A tryptophan on a strand, flanked by loops, marked the binding site on this Vibrio superfamily II DNA and RNA helicase.

Target sequence: MHFNTTYDSTPANLAHHLMSDNSFSLLAKASAAPKWVLFTAQTELPERDYFVKHHVECEKVVQLKPSNQHNEMEVVIRALTNGNASAVVASDNFDANAKAQLLSLAERSNCCLIFTGTTKALLH

Starting nanobody: QVQLQESGGGLVQAGGSLRLSCAASGSIFRILSMGWYRQAPGKEREFVATIISGGSTNYADSVKGRFTISRDNAKNTVYLQMNSLKPEDTAVYYCAVLGLSERVYVLAELYWGQGTQVTVSS

Here is the predicted structure of the unmutated complex.
Amino acid sequence: MHFNTTYDSTPANLAHHLMSDNSFSLLAKASAAPKWVLFTAQTELPERDYFVKHHVECEKVVQLKPSNQHNEMEVVIRALTNGNASAVVASDNFDANAKAQLLSLAERSNCCLIFTGTTKALLH
Amino acid sequence: QVQLQESGGGLVQAGGSLRLSCAASGSIFRILSMGWYRQAPGKEREFVATIISGGSTNYADSVKGRFTISRDNAKNTVYLQMNSLKPEDTAVYYCAVLGLSERVYVLAELYWGQGTQVTVSS
Repeated sequence: MHFNTTYDSTPANLAHHLMSDNSFSLLAKASAAPKWVLFTAQTELPERDYFVKHHVECEKVVQLKPSNQHNEMEVVIRALTNGNASAVVASDNFDANAKAQLLSLAERSNCCLIFTGTTKALLH
Repeated sequence: QVQLQESGGGLVQAGGSLRLSCAASGSIFRILSMGWYRQAPGKEREFVATIISGGSTNYADSVKGRFTISRDNAKNTVYLQMNSLKPEDTAVYYCAVLGLSERVYVLAELYWGQGTQVTVSS
């Protein structure tokens, strides 16, 4: 997905602005576990250099392909509960009640859950 | 082009045992985890067990101590040993594989088998 530019000199990936230094620190800790750091298909993945900068084990970072069968909430619930993930990064496209339910589930599952926006919103 | 072949289901009396297996084949560059889910009639598909490529395992509370997941990495095959079976374990059991289809580590997909019926009679 390109930002609001049509030429080959596309600006650098801005996804790292969607996450705080605290979020990267949490991902670094999560990536040390023998589990995956999962980004949903709806998220924008920061560039590798920013993971390296914050000591995130990049080989643990995986983005899920879009699902035709399940919406993002169902994907997040499954990722939090199936033992595959030490951290899940999901879009910010949930209402407050849904976010509260997912955060409660993440805590019970000993899995870090982070919500992130889009760089489209940053450019406006 | 990913195929998951499940086997080992059937009819068993309560207290009995079954061993399910699932072999993964096709265009998977790297398997990240393998696992089992189940779906009873009229219920949502639920997590049963998973094994991550490094050997770490996780189980649903309802099966802990009775079911054991294991993996043969050379054959890309996952097994579920189900002991002390109860009627409430009756379900279609689905093999699930989280895998990368390409060398790029970024994009993963969850692949599903067709399912195998397990029926536990009282």

Structures and outcomes alike came from prediction, and no assay was involved. Numbering is sequential along each chain, and residues are the binder's unless called the target's.

Initially, L32 and I52 lay against target W36, while CDR3 paired its backbone with target Q63 and K65.

The first mutant combined L to I at position 98, L to Y at 100, S to W at 101 and Y to W at 105, and was predicted to strongly disfavor complex formation. S101 had hydrogen-bonded to target K65, while the others contributed little contact. No reliable pose emerged to explain the loss.

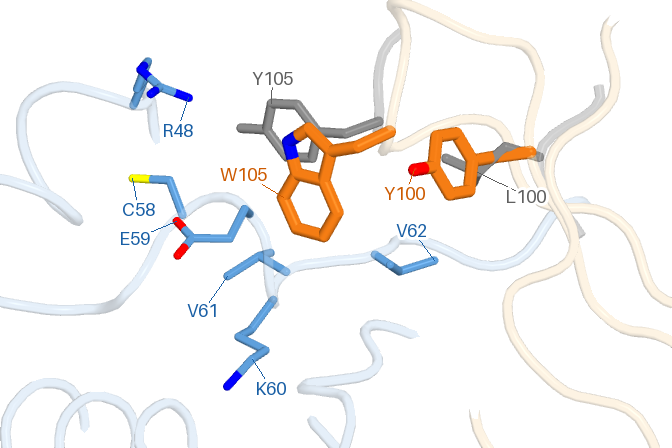
Y to W at 105 and L to Y at 100 overlaid on the earlier pose, old side chains gray, new orange, and target residues including R48 and V62 blue. Throughout, dashed lines are the polar contacts of just the one model drawn; the description keeps to bonds found in a majority of the models.

The mutant with R to Y at position 30, I to L at 52 and V to R at 106 looked like a worse binder in the model. R106 traded valine's packing on target L45 for hydrogen bonds to the target's E59 and V61 backbone. However, the pose shifted and L32 lost its hydrogen bond to target W36, possibly outweighing that gain.

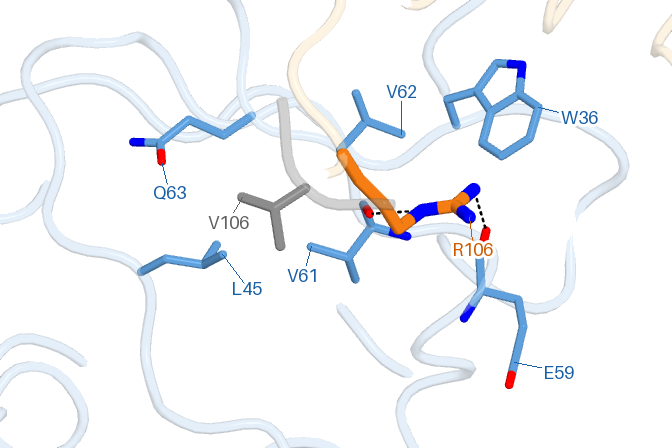
V to R at 106, with target L45, E59 and V61.

Carrying S to T at position 56, L to G at 98 and S to G at 101, the nanobody was predicted to bind far worse. It could not be placed confidently. The glycines removed side chains near target L64 and K65 and may have loosened CDR3.

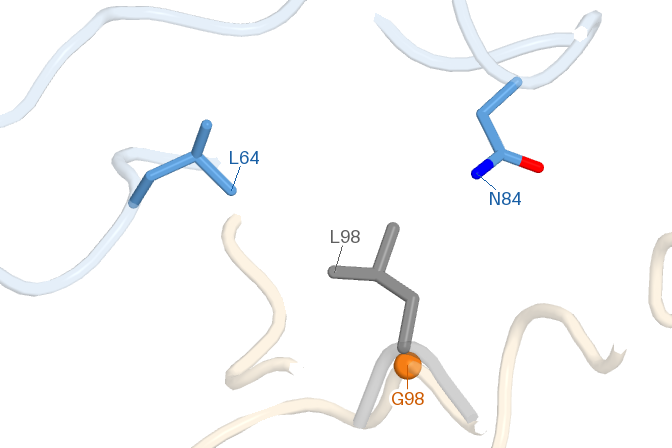
L to G at 98 on the earlier pose, with target L64 and N84.

With S to I at position 101 and Y to N at 105, predicted binding got far worse. Isoleucine lacked the hydroxyl that serine offered target K65, but without a dependable pose the cause stayed open.

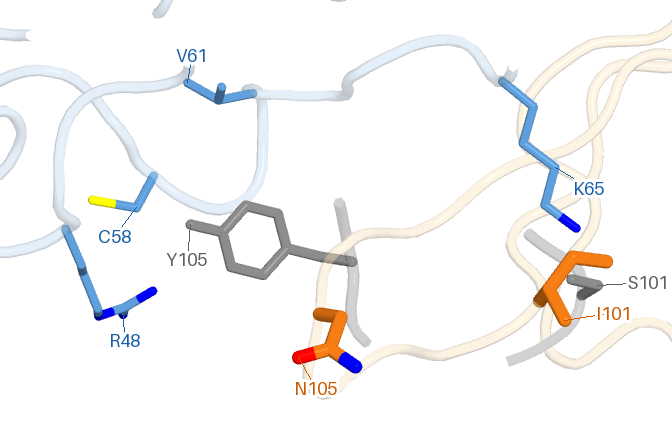
Y to N at 105 and S to I at 101 on the earlier pose, with target R48 and K65.

I to L at position 52 with Y to W at 105 seemed to strongly disfavor the modelled complex. I52 had rested on target K35, W36 and N84, and Y105 had no stable partner. The mutant's placement was too uncertain to explain the drop.

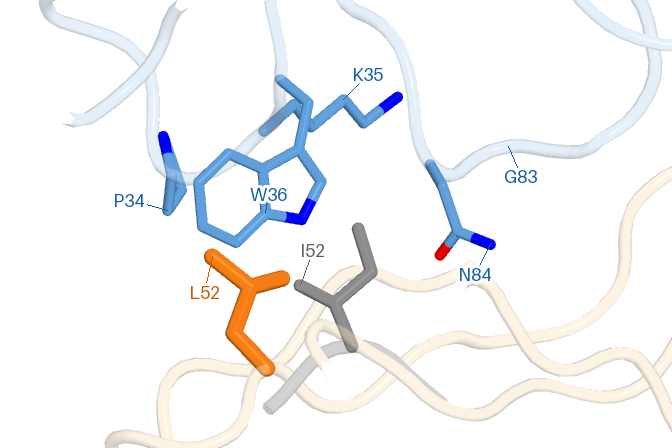
I to L at 52, with target K35, W36 and N84.

The mutant with S to F at position 56, Y to W at 105 and L to E at 110 looked like a better binder in prediction and became the incumbent. Three nearly idle positions found partners. F56 lay against target P34 and K35, W105 spread its ring over target R48, F51, C58 and V61, and E110 formed a salt bridge with target R78. Added nonpolar burial and charge pairing may both have helped.

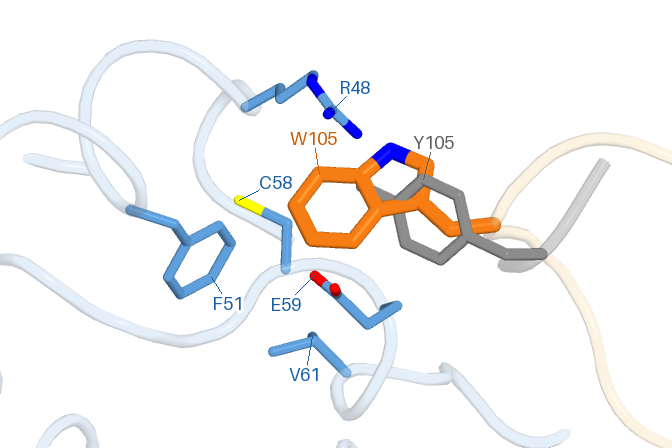
Y to W at 105, with target R48, F51, C58 and V61.

Carrying R to Y at position 30 and N to Y at 58, the nanobody was predicted to bind better, and both substitutions were kept. Y58 covered target N82 as well as G83, plausibly thanks to its broad ring. Y30 found no lasting partner, and W105 lost its packing on target R48, F51 and C58.

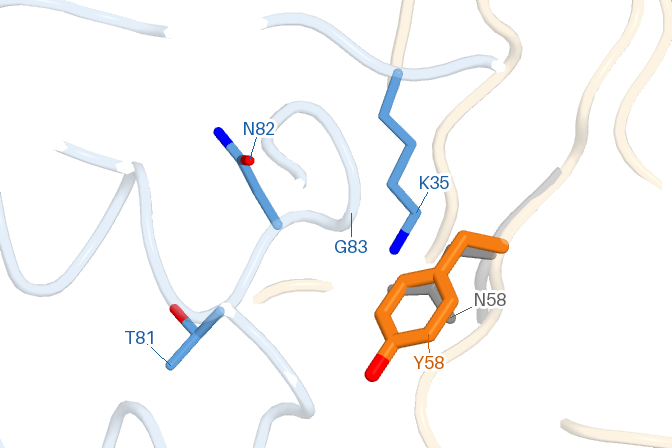
N to Y at 58, with target N82 and G83.

With S to F at position 53 and W to H at 105, computed binding got far worse. Position 53 still only grazed target W36, while 105 brushed target T5 instead of E59 and V61, and E110 lost packing on target R78. These small changes hardly explained so large a drop.

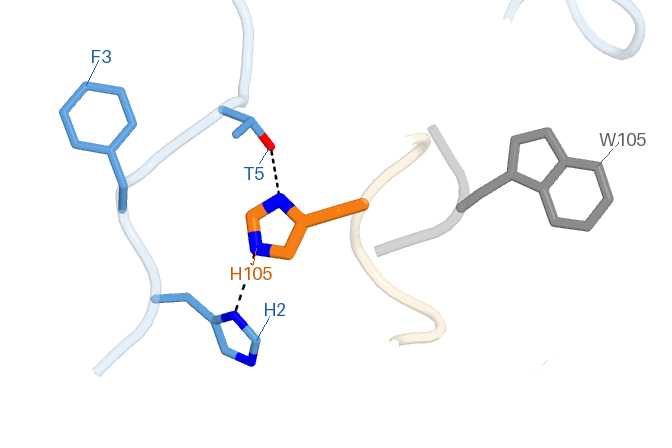
W to H at 105, the old binder overlaid on the new pose, with target H2, F3 and T5.

Together, I to L at position 52, S to V at 101, E to R at 102 and V to R at 106 seemed to favor the predicted complex, giving a new incumbent. R106 hydrogen-bonded to the target's E59 and V61 backbone, a role suited to arginine's long, donor-rich side chain. L52 kept isoleucine's partners, W105 gained target L45 and R48, and L98 met target L64. These gains apparently outweighed losing the bonds from S101 and E102 to target K65.

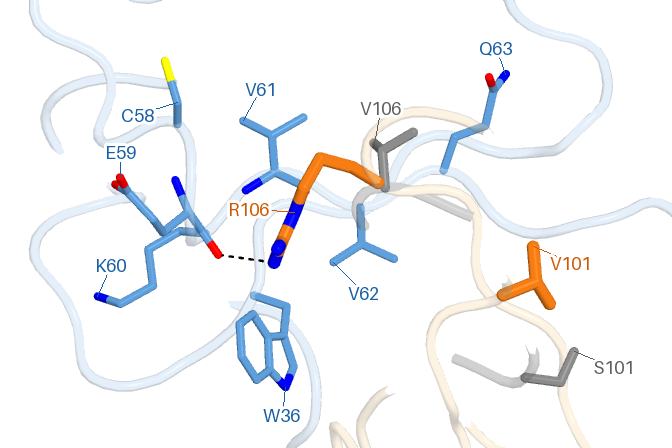
V to R at 106 and S to V at 101, with target E59, V61 and Q63.

The mutant with F to S at position 29 and V to G at 104 looked neither better nor worse in the model, so the incumbent stayed. Neither position engaged the target steadily before or after.

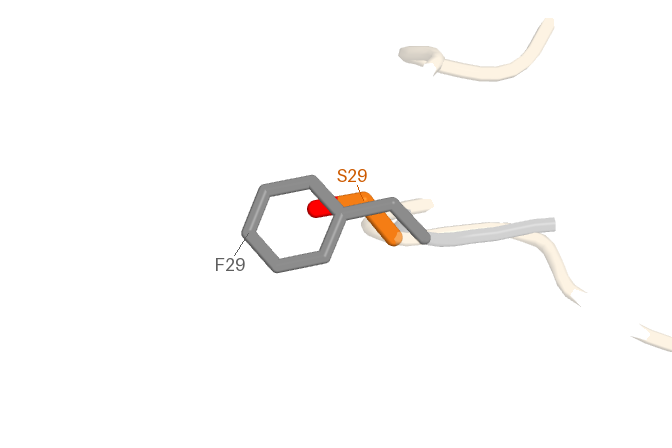
F to S at 29, with no target residue close enough to draw.

Carrying R to G at position 106, A to G at 108 and E to L at 110, the nanobody was expected to bind far worse. Backbone pairing with target Q63 and K65 survived, but arginine's hydrogen bonds and the salt bridge to target R78 vanished, suggesting that pairing alone was insufficient.

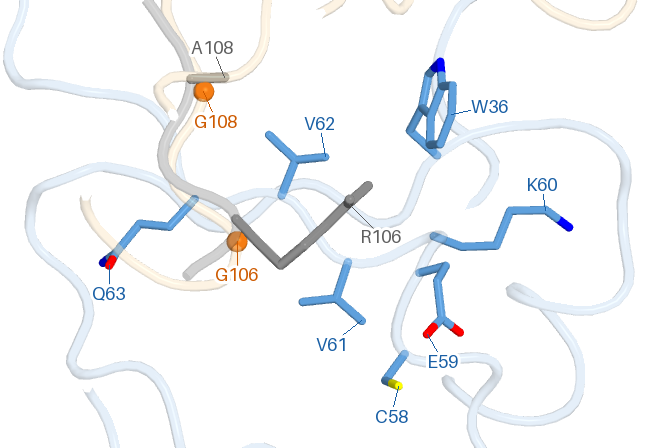
R to G at 106 and A to G at 108, with target E59, V61 and Q63.

With Y to N at position 58 and W to Y at 105, predicted binding got worse. N58 reached target G83 but not N82, and Y105 left the target's L45, R48 and F51 uncovered. Both smaller side chains probably buried less surface.

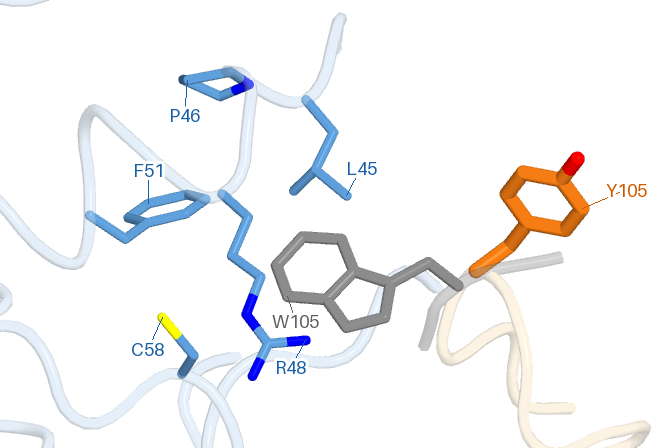
W to Y at 105, with target L45, R48 and F51.

L to E at position 32, F to G at 56 and R to P at 106 were predicted to strongly disfavor complex formation. No trustworthy pose remained. Plausibly, glutamate suited target W36 and V62 poorly, glycine exposed target P34, and proline lacked a backbone NH for pairing with target Q63.

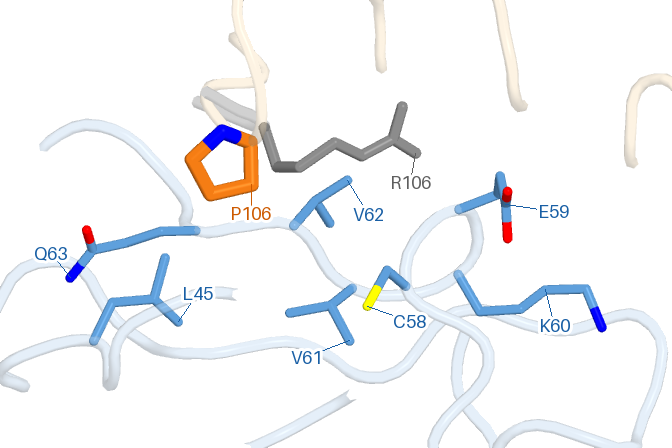
R to P at 106, with target E59, V61 and Q63.

The mutant with S to F at position 33, S to G at 53 and R to K at 106 looked like a far worse binder computationally. F33 swapped a hydrogen bond to target N84 for packing, and positions 52 and 53 lost contact with target W36. K106 kept the charge but not arginine's bonds to target E59 and V61.

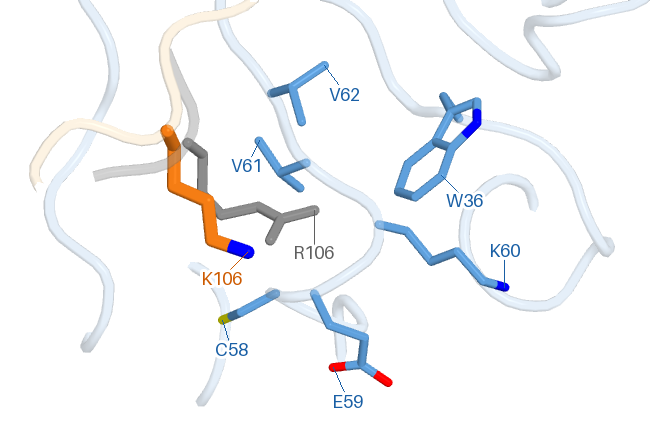
R to K at 106, with target E59 and V61.

Carrying S to G at position 33, S to I at 53 and F to L at 56, the nanobody was predicted to bind far worse. L56 retained target P34 and K35, and I53 replaced L52 against target W36. Position 33 again lost its hydrogen bond to target N84, a possible shared cause.

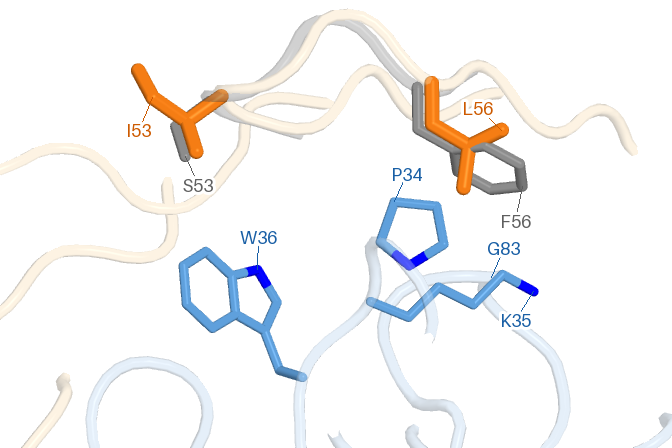
F to L at 56 and S to I at 53, with target P34, K35 and W36.

With V to S at position 101, W to Y at 105 and R to G at 106, modelled binding got worse. S101 did not recover target K65, Y105 lost tryptophan's packing, and G106 kept only the backbone pairing with target Q63.

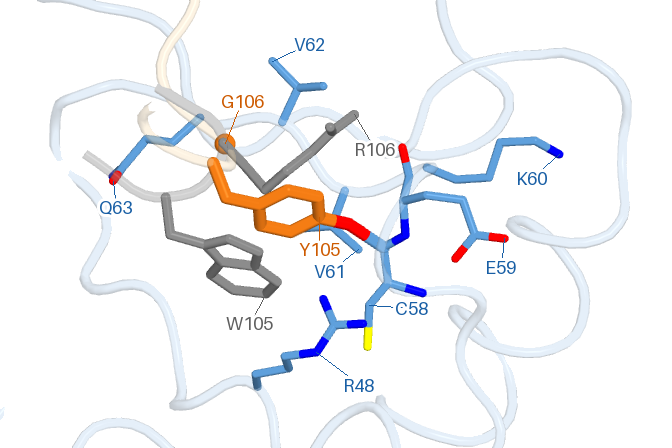
R to G at 106 and W to Y at 105, with target R48, E59 and V61.

L to I at position 32, F to Y at 56, Y to V at 58 and A to S at 108 seemed to strongly disfavor the computed complex. All four positions had touched the target, including its W36, P34, N82 and Q63 respectively. With no credible pose, no single substitution could be blamed.

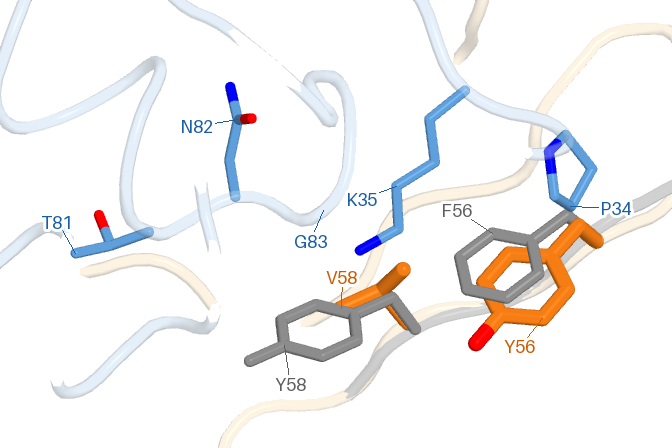
F to Y at 56 and Y to V at 58 on the earlier pose, with target P34, K35 and N82.

The best design carried Y30, L52, F56, Y58, V101, R102, W105, R106 and E110. It had a confidently modelled interface and was predicted to bind far better than the start.

Final sequence: QVQLQESGGGLVQAGGSLRLSCAASGSIFYILSMGWYRQAPGKEREFVATILSGGFTYYADSVKGRFTISRDNAKNTVYLQMNSLKPEDTAVYYCAVLGLVRRVWRLAEEYWGQGTQVTVSS

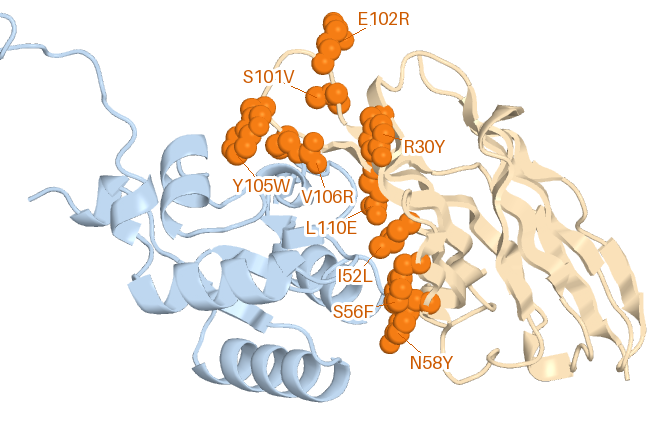
The final complex, target pale blue and binder pale orange, with substituted side chains as orange spheres.

The predictions favored a CDR3 backbone paired with target Q63 and K65 through positions 106 and 108. Around it, they favored arginine at 106 for the target's exposed backbone, tryptophan at 105 for target L45, R48 and F51, and glutamates at 109 and 110 for target K65 and R78. Elsewhere, the preferred designs had aliphatic residues at 32 and 52 against target W36, serine at 33 for target N84, and aromatics at 56 and 58 over the target's P34 and N82 loops. Framework Y37, F47 and W112 supported the contact with target R78 and N82.

They disfavored combinations that replaced L32 or S33, shrank W105, or put glycine, proline or lysine at 106, whereas positions 29 and 104 tolerated smaller residues. Because substitutions always came in groups, these preferences remained inferences, and context mattered: L52, W105 and R106 each appeared in a losing mutant before joining a winning one.